The target, an oxidoreductase molybdopterin-binding domain-containing protein from Burkholderiales, posed a problem of mixed chemistry. Its site interspersed aromatic and aliphatic side chains with acidic ones, so a binder had to cover nonpolar surface without stranding polar groups. The starting design was a helical minibinder of 67 residues. All structures and binding effects described here were computed, not measured.

Target sequence: MSMSVNCNRGQWLVGLVLVTLVALTGNNARAEDFTVEISGKISNFTDPQRKVYDLTEKDIPVIKQATIRTSTNWTKTETFTGFSARDLLTKIGATGKFLDISCLDDYEYTIPVSDISKYDLVFAYMRNGVRMGIENLGPLALIYPRDQHPKELGGPDVDAKFIWQISKIVVK

Starting binder sequence: SEREALIRFSTMRRDGFQAKLDVLQTEPETPEQRADYAAAAKGAPSPEEWVQDEVDTLDRIIARLRQ

Structure prediction before any mutation:
């Protein structure tokens, strides 16, 4: 008859494990949500007619996350987290050698794609664990690991490559 | 506002380059820096000229944002 005699010993362990499996998978849309238009020498599109990849917060769970801890010309040492730039280029099928990066204020700067593989750059959407809005360098900023490479990355030409409030990228 | 945020961060970027320009104009060059400038200077702007050009560009951006 009843098979429940041994349940008392096992139930204590099983009950605690089940409480820890709360799946919170969705994020609500937020003011820091973004669209960054990527075009040029790419082969994967979100809009094939315009030949554009619209980079959005929906890519956050899909493109590998990376972190750089560094100071900048404008900040003390902070932690920046976002898209691995290498994995972003792979996702969009980029084949060019330069990125022309445009900001919301119309500031522009061009970086060589070789910097991405050389320094493992990050397109950051988090600063010190907080999502970045326009009021906080956001929605997306390019980060170099300058504190790890002070001779190579310490000059004003690299300071110009810390490009924030990014709105558009053209692969050339 | 978004416009106010854009002006604030354009100004922050500009002020950072202005600080670099101030340092370049007041600190004596090292022999290594002089050698690096000589190697780079064939038709390229000096570091001081390059940083000045960045400040001027950002001043134009800020002026447009305020219109």
């Amino acid at each position: 008859m009843s098979m429940s005699v041994n349940c008392n010993r096992g139930q204590w362990l099983v009950g605690l494990v089940l409480v820890t499996l709360v799946a919170l998978t969705g994020n609500n849309a937020r003011a820091e949500d973004f669209t960054v238009e990527i075009s040029g020498k790419i082969s994967n599109f979100t809009d094939p007619q315009r030949k554009v990849y619209d980079l959005t917060e929906k890519d956050i769970p899909v493109i590998k996350q990376a972190t750089i801890r560094t100071s900048t010309n404008w900040t003390k040492t902070e932690t920046f987290t976002g898209f691995s730039a290498r994995d972003l280029l792979t996702k969009i099928g980029a084949t060019g050698k330069f990125l022309d990066i445009s900001c919301l204020d119309d500031y522009e700067y061009t970086i060589p794609v070789s910097d991405i593989s050389k320094y493992d750059l990050v397109f950051a959407y988090m600063r010190n664990g907080v999502r970045m809005g326009i009021e906080n360098l956001g929605p997306l900023a390019l980060i170099y690991p300058r504190d790890q490479h002070p001779k190579e990355l310490g000059g004003p030409d690299v300071d110009a490559k810390f490009i924030w409030q990014i709105s558009k990228i053209v692969v050339k | 506002s978004e416009r106010e945020a854009l002006i604030r961060f354009s100004t922050m970027r500009r002020d950072g380059f202005q600080a670099k320009l101030d340092v370049l104009q007041t600190e004596p060059e090292t022999p290594e820096q002089r050698a690096d400038y000589a190697a780079a200077a064939k038709g390229a702007p000096s570091p001081e000229e390059w940083v000045q050009d960045e400040v001027d560009t950002l001043d134009r951006i800020i002026a447009r944002l305020r219109q």

Binder helix 1 lay along target I134, W164 and W74, and helix 3 crossed target Y107 and P156. Each new design was made from, and compared with, the best so far, called the working design.

## Design 1

Incorporating L58F and I61R was predicted to reduce affinity sharply. Both helix 3 positions still touched target Y107, but position 61 lost target D105, and binder R64 lost its salt bridge to target D106. Larger side chains may have fitted poorly here, although their effects were not separated.

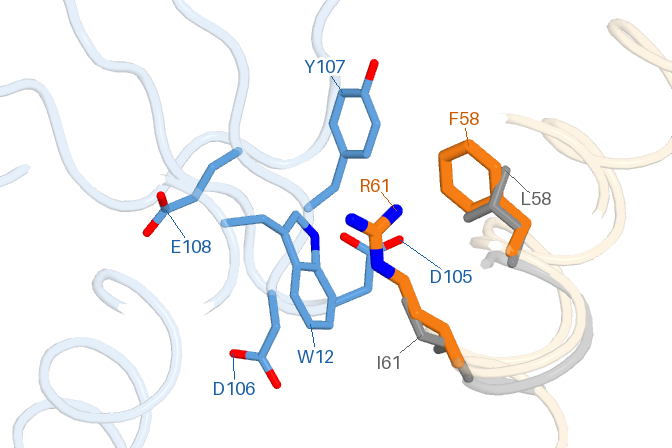
L58F and I61R near target D105, D106 and Y107, with the old binder laid onto the new pose (old side chains gray, new orange, target blue). The close-ups each come from a single predicted structure, whose polar contacts are dashed; the text counts only contacts that most of the models share.

## Design 2

For the R13E variant, the modelled interface bound far worse. In helix 1, R13 had rested against target W74, Y107 and W164 and hydrogen-bonded to the backbone of target F162. The variant had no reliable pose. Arginine can lie along aromatic rings while donating a hydrogen bond, a combination that the shorter, acidic glutamate presumably could not replace.

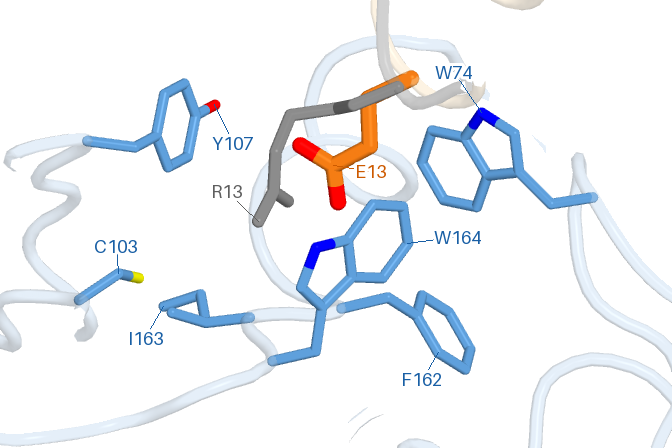
R13E near target W74, Y107, F162 and W164, laid onto the earlier pose.

## Design 3

Predicted binding by the V51F/E54Q variant resembled that of the working design. In helix 3, F51 still met target P156, and Q54 preserved the hydrogen bond to target Y107, suggesting that this bond needed no negative charge. Binder F17 and W50 lost some packing, and neither replacement was kept.

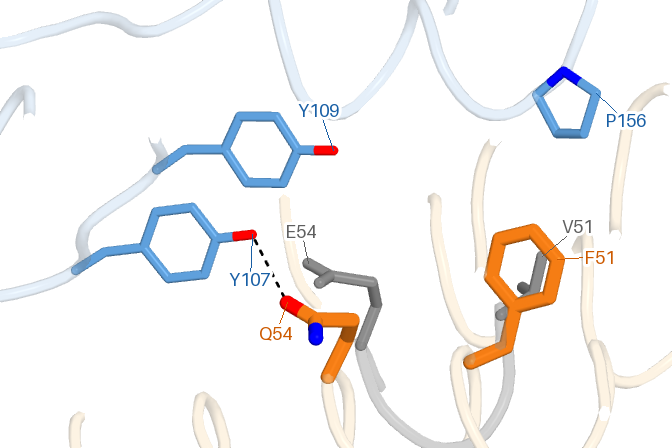
V51F and E54Q beside target Y107, Y109 and P156.

## Design 4

The R13L/K20R mutant looked like a large step backward in the predictions. These helix 1 replacements altered both the aromatic contact site and the lysine paired with target D159, and no dependable pose emerged. Leucine cannot reproduce the side-chain hydrogen bond of R13, a plausible cause, though K20R may have contributed.

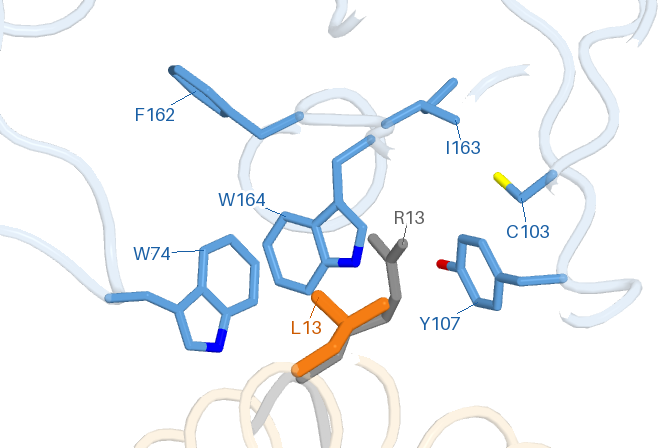
R13L near target W74, Y107, F162 and W164, laid onto the earlier pose.

## Design 5

Incorporating E2Q was not expected to alter affinity. At the start of helix 1, glutamine stayed against target I134 and also reached target L24, so charge seemed unimportant here. Binder R8 gained a salt bridge to target E135, while binder F9 lost target N136. The starting sequence remained the working design.

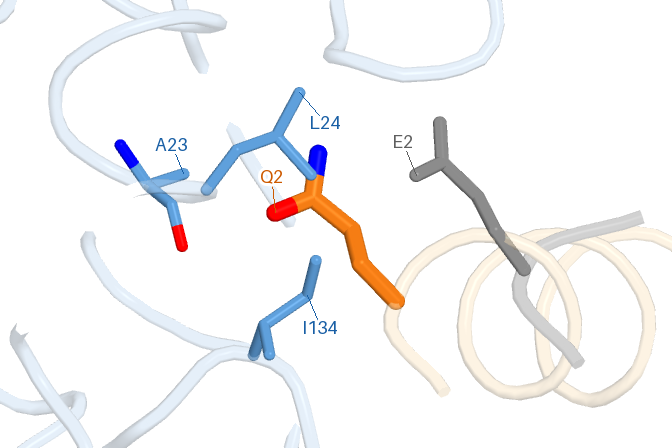
E2Q beside target L24 and I134.

## Design 6

With R8E, S10L and I61L, the interface was predicted to bind far worse. Previously, R8 had grazed target E135, S10 had hydrogen-bonded to target D105, and I61 had covered target D105 and Y107. The variant could not be placed with confidence. Charge repulsion at position 8 and loss of the serine hydroxyl were both possible causes.

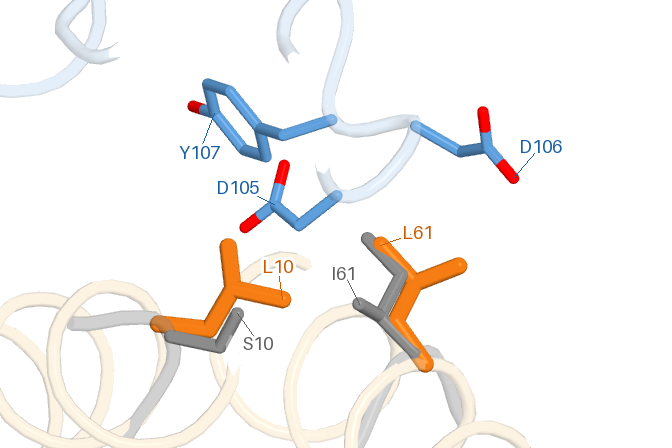
S10L and I61L near target D105, D106 and Y107, laid onto the earlier pose.

## Design 7

Computed binding by the W50F variant surpassed that of the working design. The smaller helix 3 ring touched the same target residues: Y109, P156, D157 and A160. The accompanying changes at binder R8 and F9 had also appeared in design 5 without benefit, so the contacts did not explain the gain. W50F was carried forward.

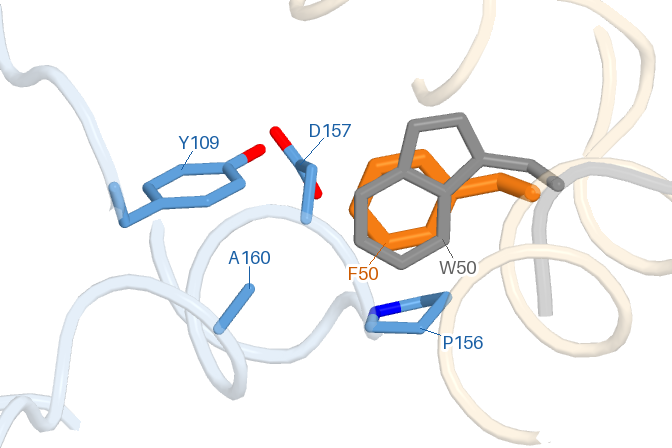
W50F against target Y109, P156, D157 and A160.

## Design 8

The D36P mutant appeared to leave predicted binding unchanged and was not retained. In helix 2, aspartate had only brushed target K151, and proline made no lasting contact, consistent with a peripheral position.

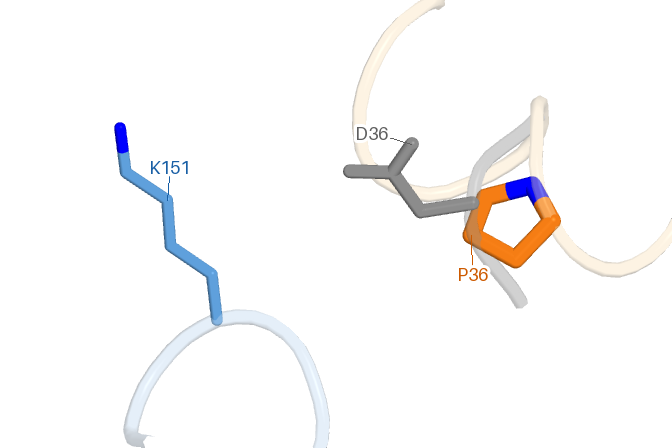
D36P near target K151.

## Design 9

Incorporating A44L and V51A was predicted to boost affinity. Leucine extended from the loop before helix 3 to target D157, which alanine had not reached, whereas A51 gave up target P156. Binder F17 gained contact with target P156 and binder A40 with target E152, although binder K20 approached the like-charged target R146. The new packing may have outweighed these costs. Both replacements entered the working design.

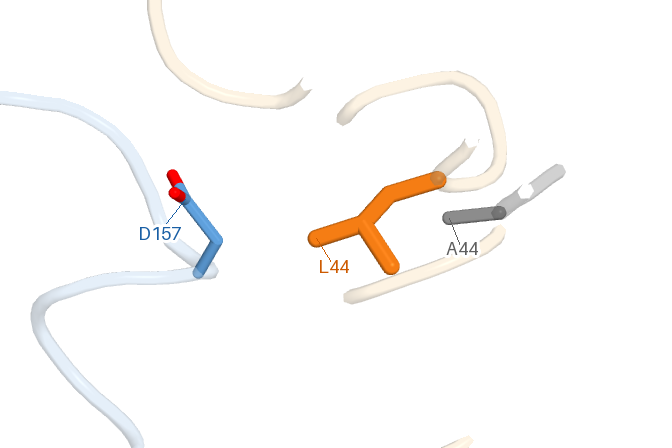
A44L beside target D157.

## Design 10

For the E2D/E32I/E54K variant, the computed interface bound worse. D2 kept contact with target I134, but I32 forfeited a salt bridge from helix 2 to target K151. K54 moved to target Y109, abandoning the hydrogen bond and packing with target Y107. Either lost polar interaction could have mattered.

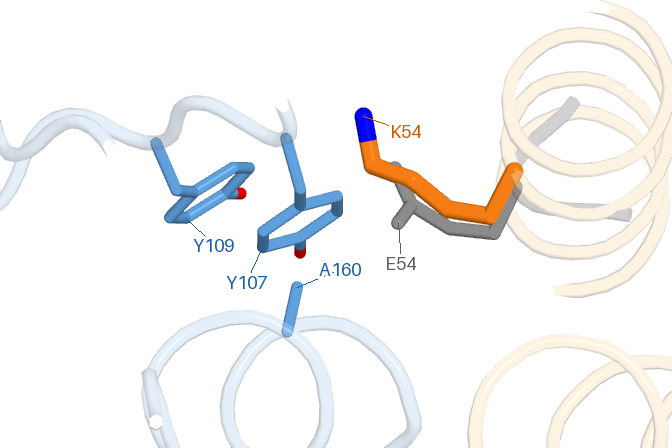
E54K near target Y107, Y109 and A160.

## Design 11

Predicted binding by the D22T/E27P/P45E variant exceeded that of the working design. Neither position 22 in helix 1 nor loop positions 27 and 45 steadily touched the target, before or after. Elsewhere, binder K20 gained a hydrogen bond to target N73 and binder K42 one to the backbone of target P150, while binder R13, G16 and F17 lost contacts. The effect was probably indirect, perhaps through loop shape. All three replacements were kept.

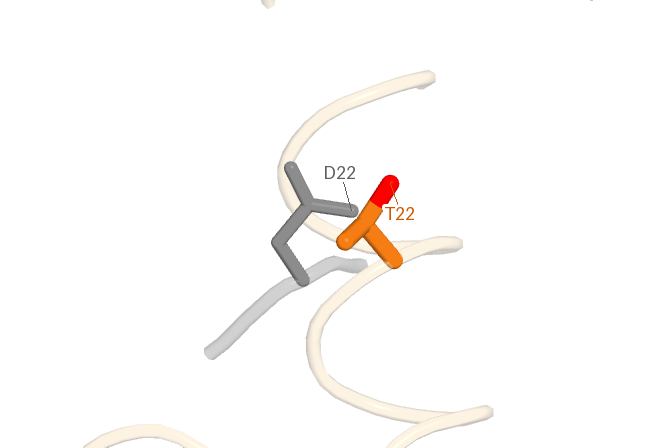
D22T, with no target residue close enough to be drawn.

## Design 12

The E54R mutant represented a step backward in modelled binding. Like lysine earlier, arginine left target Y107 for target Y109. Since glutamine had been tolerated, position 54 apparently benefited from accepting a hydrogen bond from the tyrosine, which neither basic side chain could do.

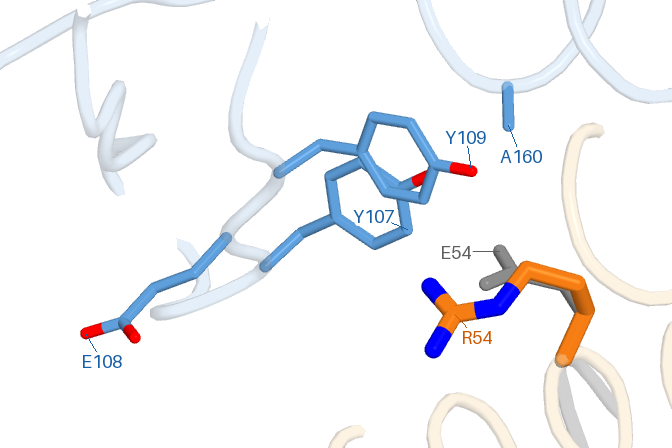
E54R near target Y107 and Y109.

## Design 13

Incorporating F17Y, K42Q and L44F was expected to reduce affinity. Y17 added hydrogen bonds to the backbone of target P156 and A160 but left target D159, and F44 matched the contacts of leucine. In the loop, K42 had bonded to the backbone of target P150 and K151; glutamine kept only the P150 bond. The added hydrogen bonds evidently did not secure a net gain.

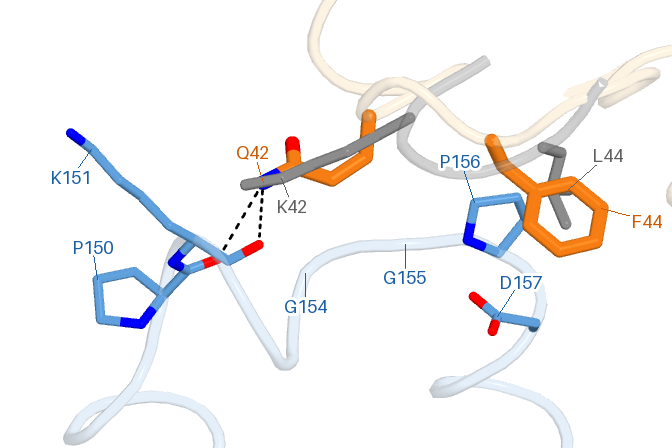
K42Q and L44F along target P150, K151, G155, P156 and D157.

## Design 14

For the S10T/R13Y variant, the interface was computed to bind far worse, and its pose was uncertain. The replacements altered the helix 1 residues that had hydrogen-bonded to target D105 and F162. An aromatic ring seemed no substitute for arginine, although the branching of threonine may also have interfered.

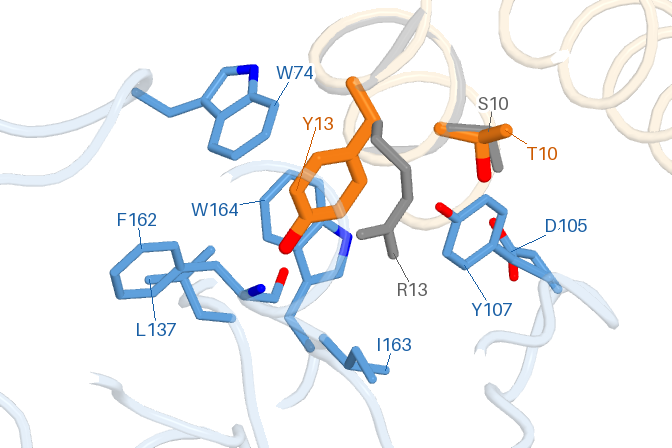
S10T and R13Y near target D105, Y107, F162 and W164, laid onto the earlier pose.

## Design 15

Modelled binding by the A5N/F17V/K42V variant trailed far behind that of the working design. N5 added contact with target E135, but V17 no longer reached target W74, D159 or A160. V42 lost both hydrogen bonds and touched only target G155. Shortening these two side chains probably cost more than new polar contacts elsewhere returned.

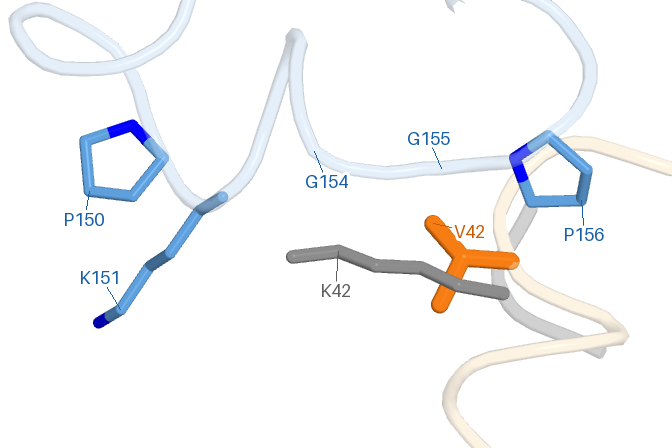
K42V near target P150, K151 and G155.

## Design 16

The K42E/L58Y mutant looked like a major setback for predicted affinity. E42 touched target K151 but lost the backbone hydrogen bonds, as expected of a carboxylate facing carbonyl oxygens. Y58 stayed on target Y107, while binder R13 lost that contact. Either the charge reversal or crowding by the ring could have been responsible.

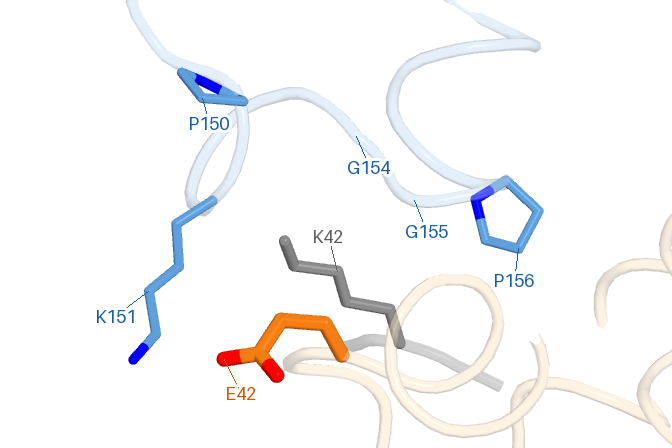
K42E near target P150, K151 and G155.

## Final design and target preferences

Design 11 was the best overall, carrying D22T, E27P, A44L, P45E, W50F and V51A. Its interface was modelled with confidence, and it was predicted to bind far better than the starting design.

Final binder sequence: SEREALIRFSTMRRDGFQAKLTVLQTPPETPEQRADYAAAAKGLESPEEFAQDEVDTLDRIIARLRQ

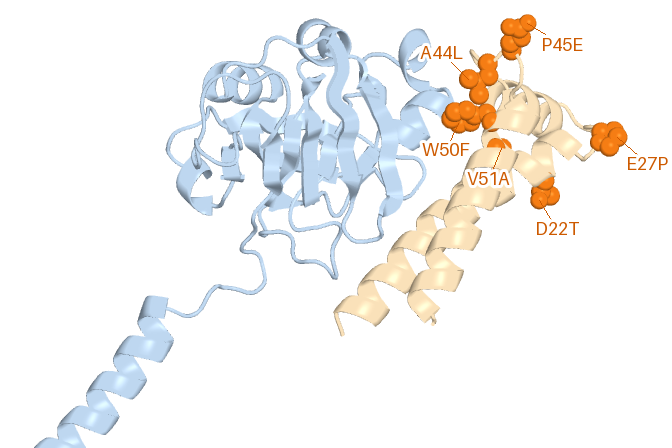
The final complex, with the target pale blue, the binder pale orange and side chains that differ from the start as orange spheres.

The predictions most clearly favored arginine at binder position 13, lying against target Y107 and W164 and bonding to the F162 backbone. Around it, binder L6, F9, M12 and F17 supplied nonpolar packing, while S10 and K20 met target D105 and D159. L6, F9 and M12 were never varied.

Target Y107 favored a hydrogen-bond acceptor at binder position 54, flanked by the aliphatic L58 and I61. Target P156 and D157 were best matched by binder F50 and L44, and the backbone at target P150 and K151 by the donor K42, although the evidence for positions 42, 44, 58 and 61 came only from combined replacements.

The predictions argued against replacing binder R13 or placing a basic residue at position 54. More tentatively, they disfavored changing S10 or K42, shrinking F17, or putting a ring at position 58.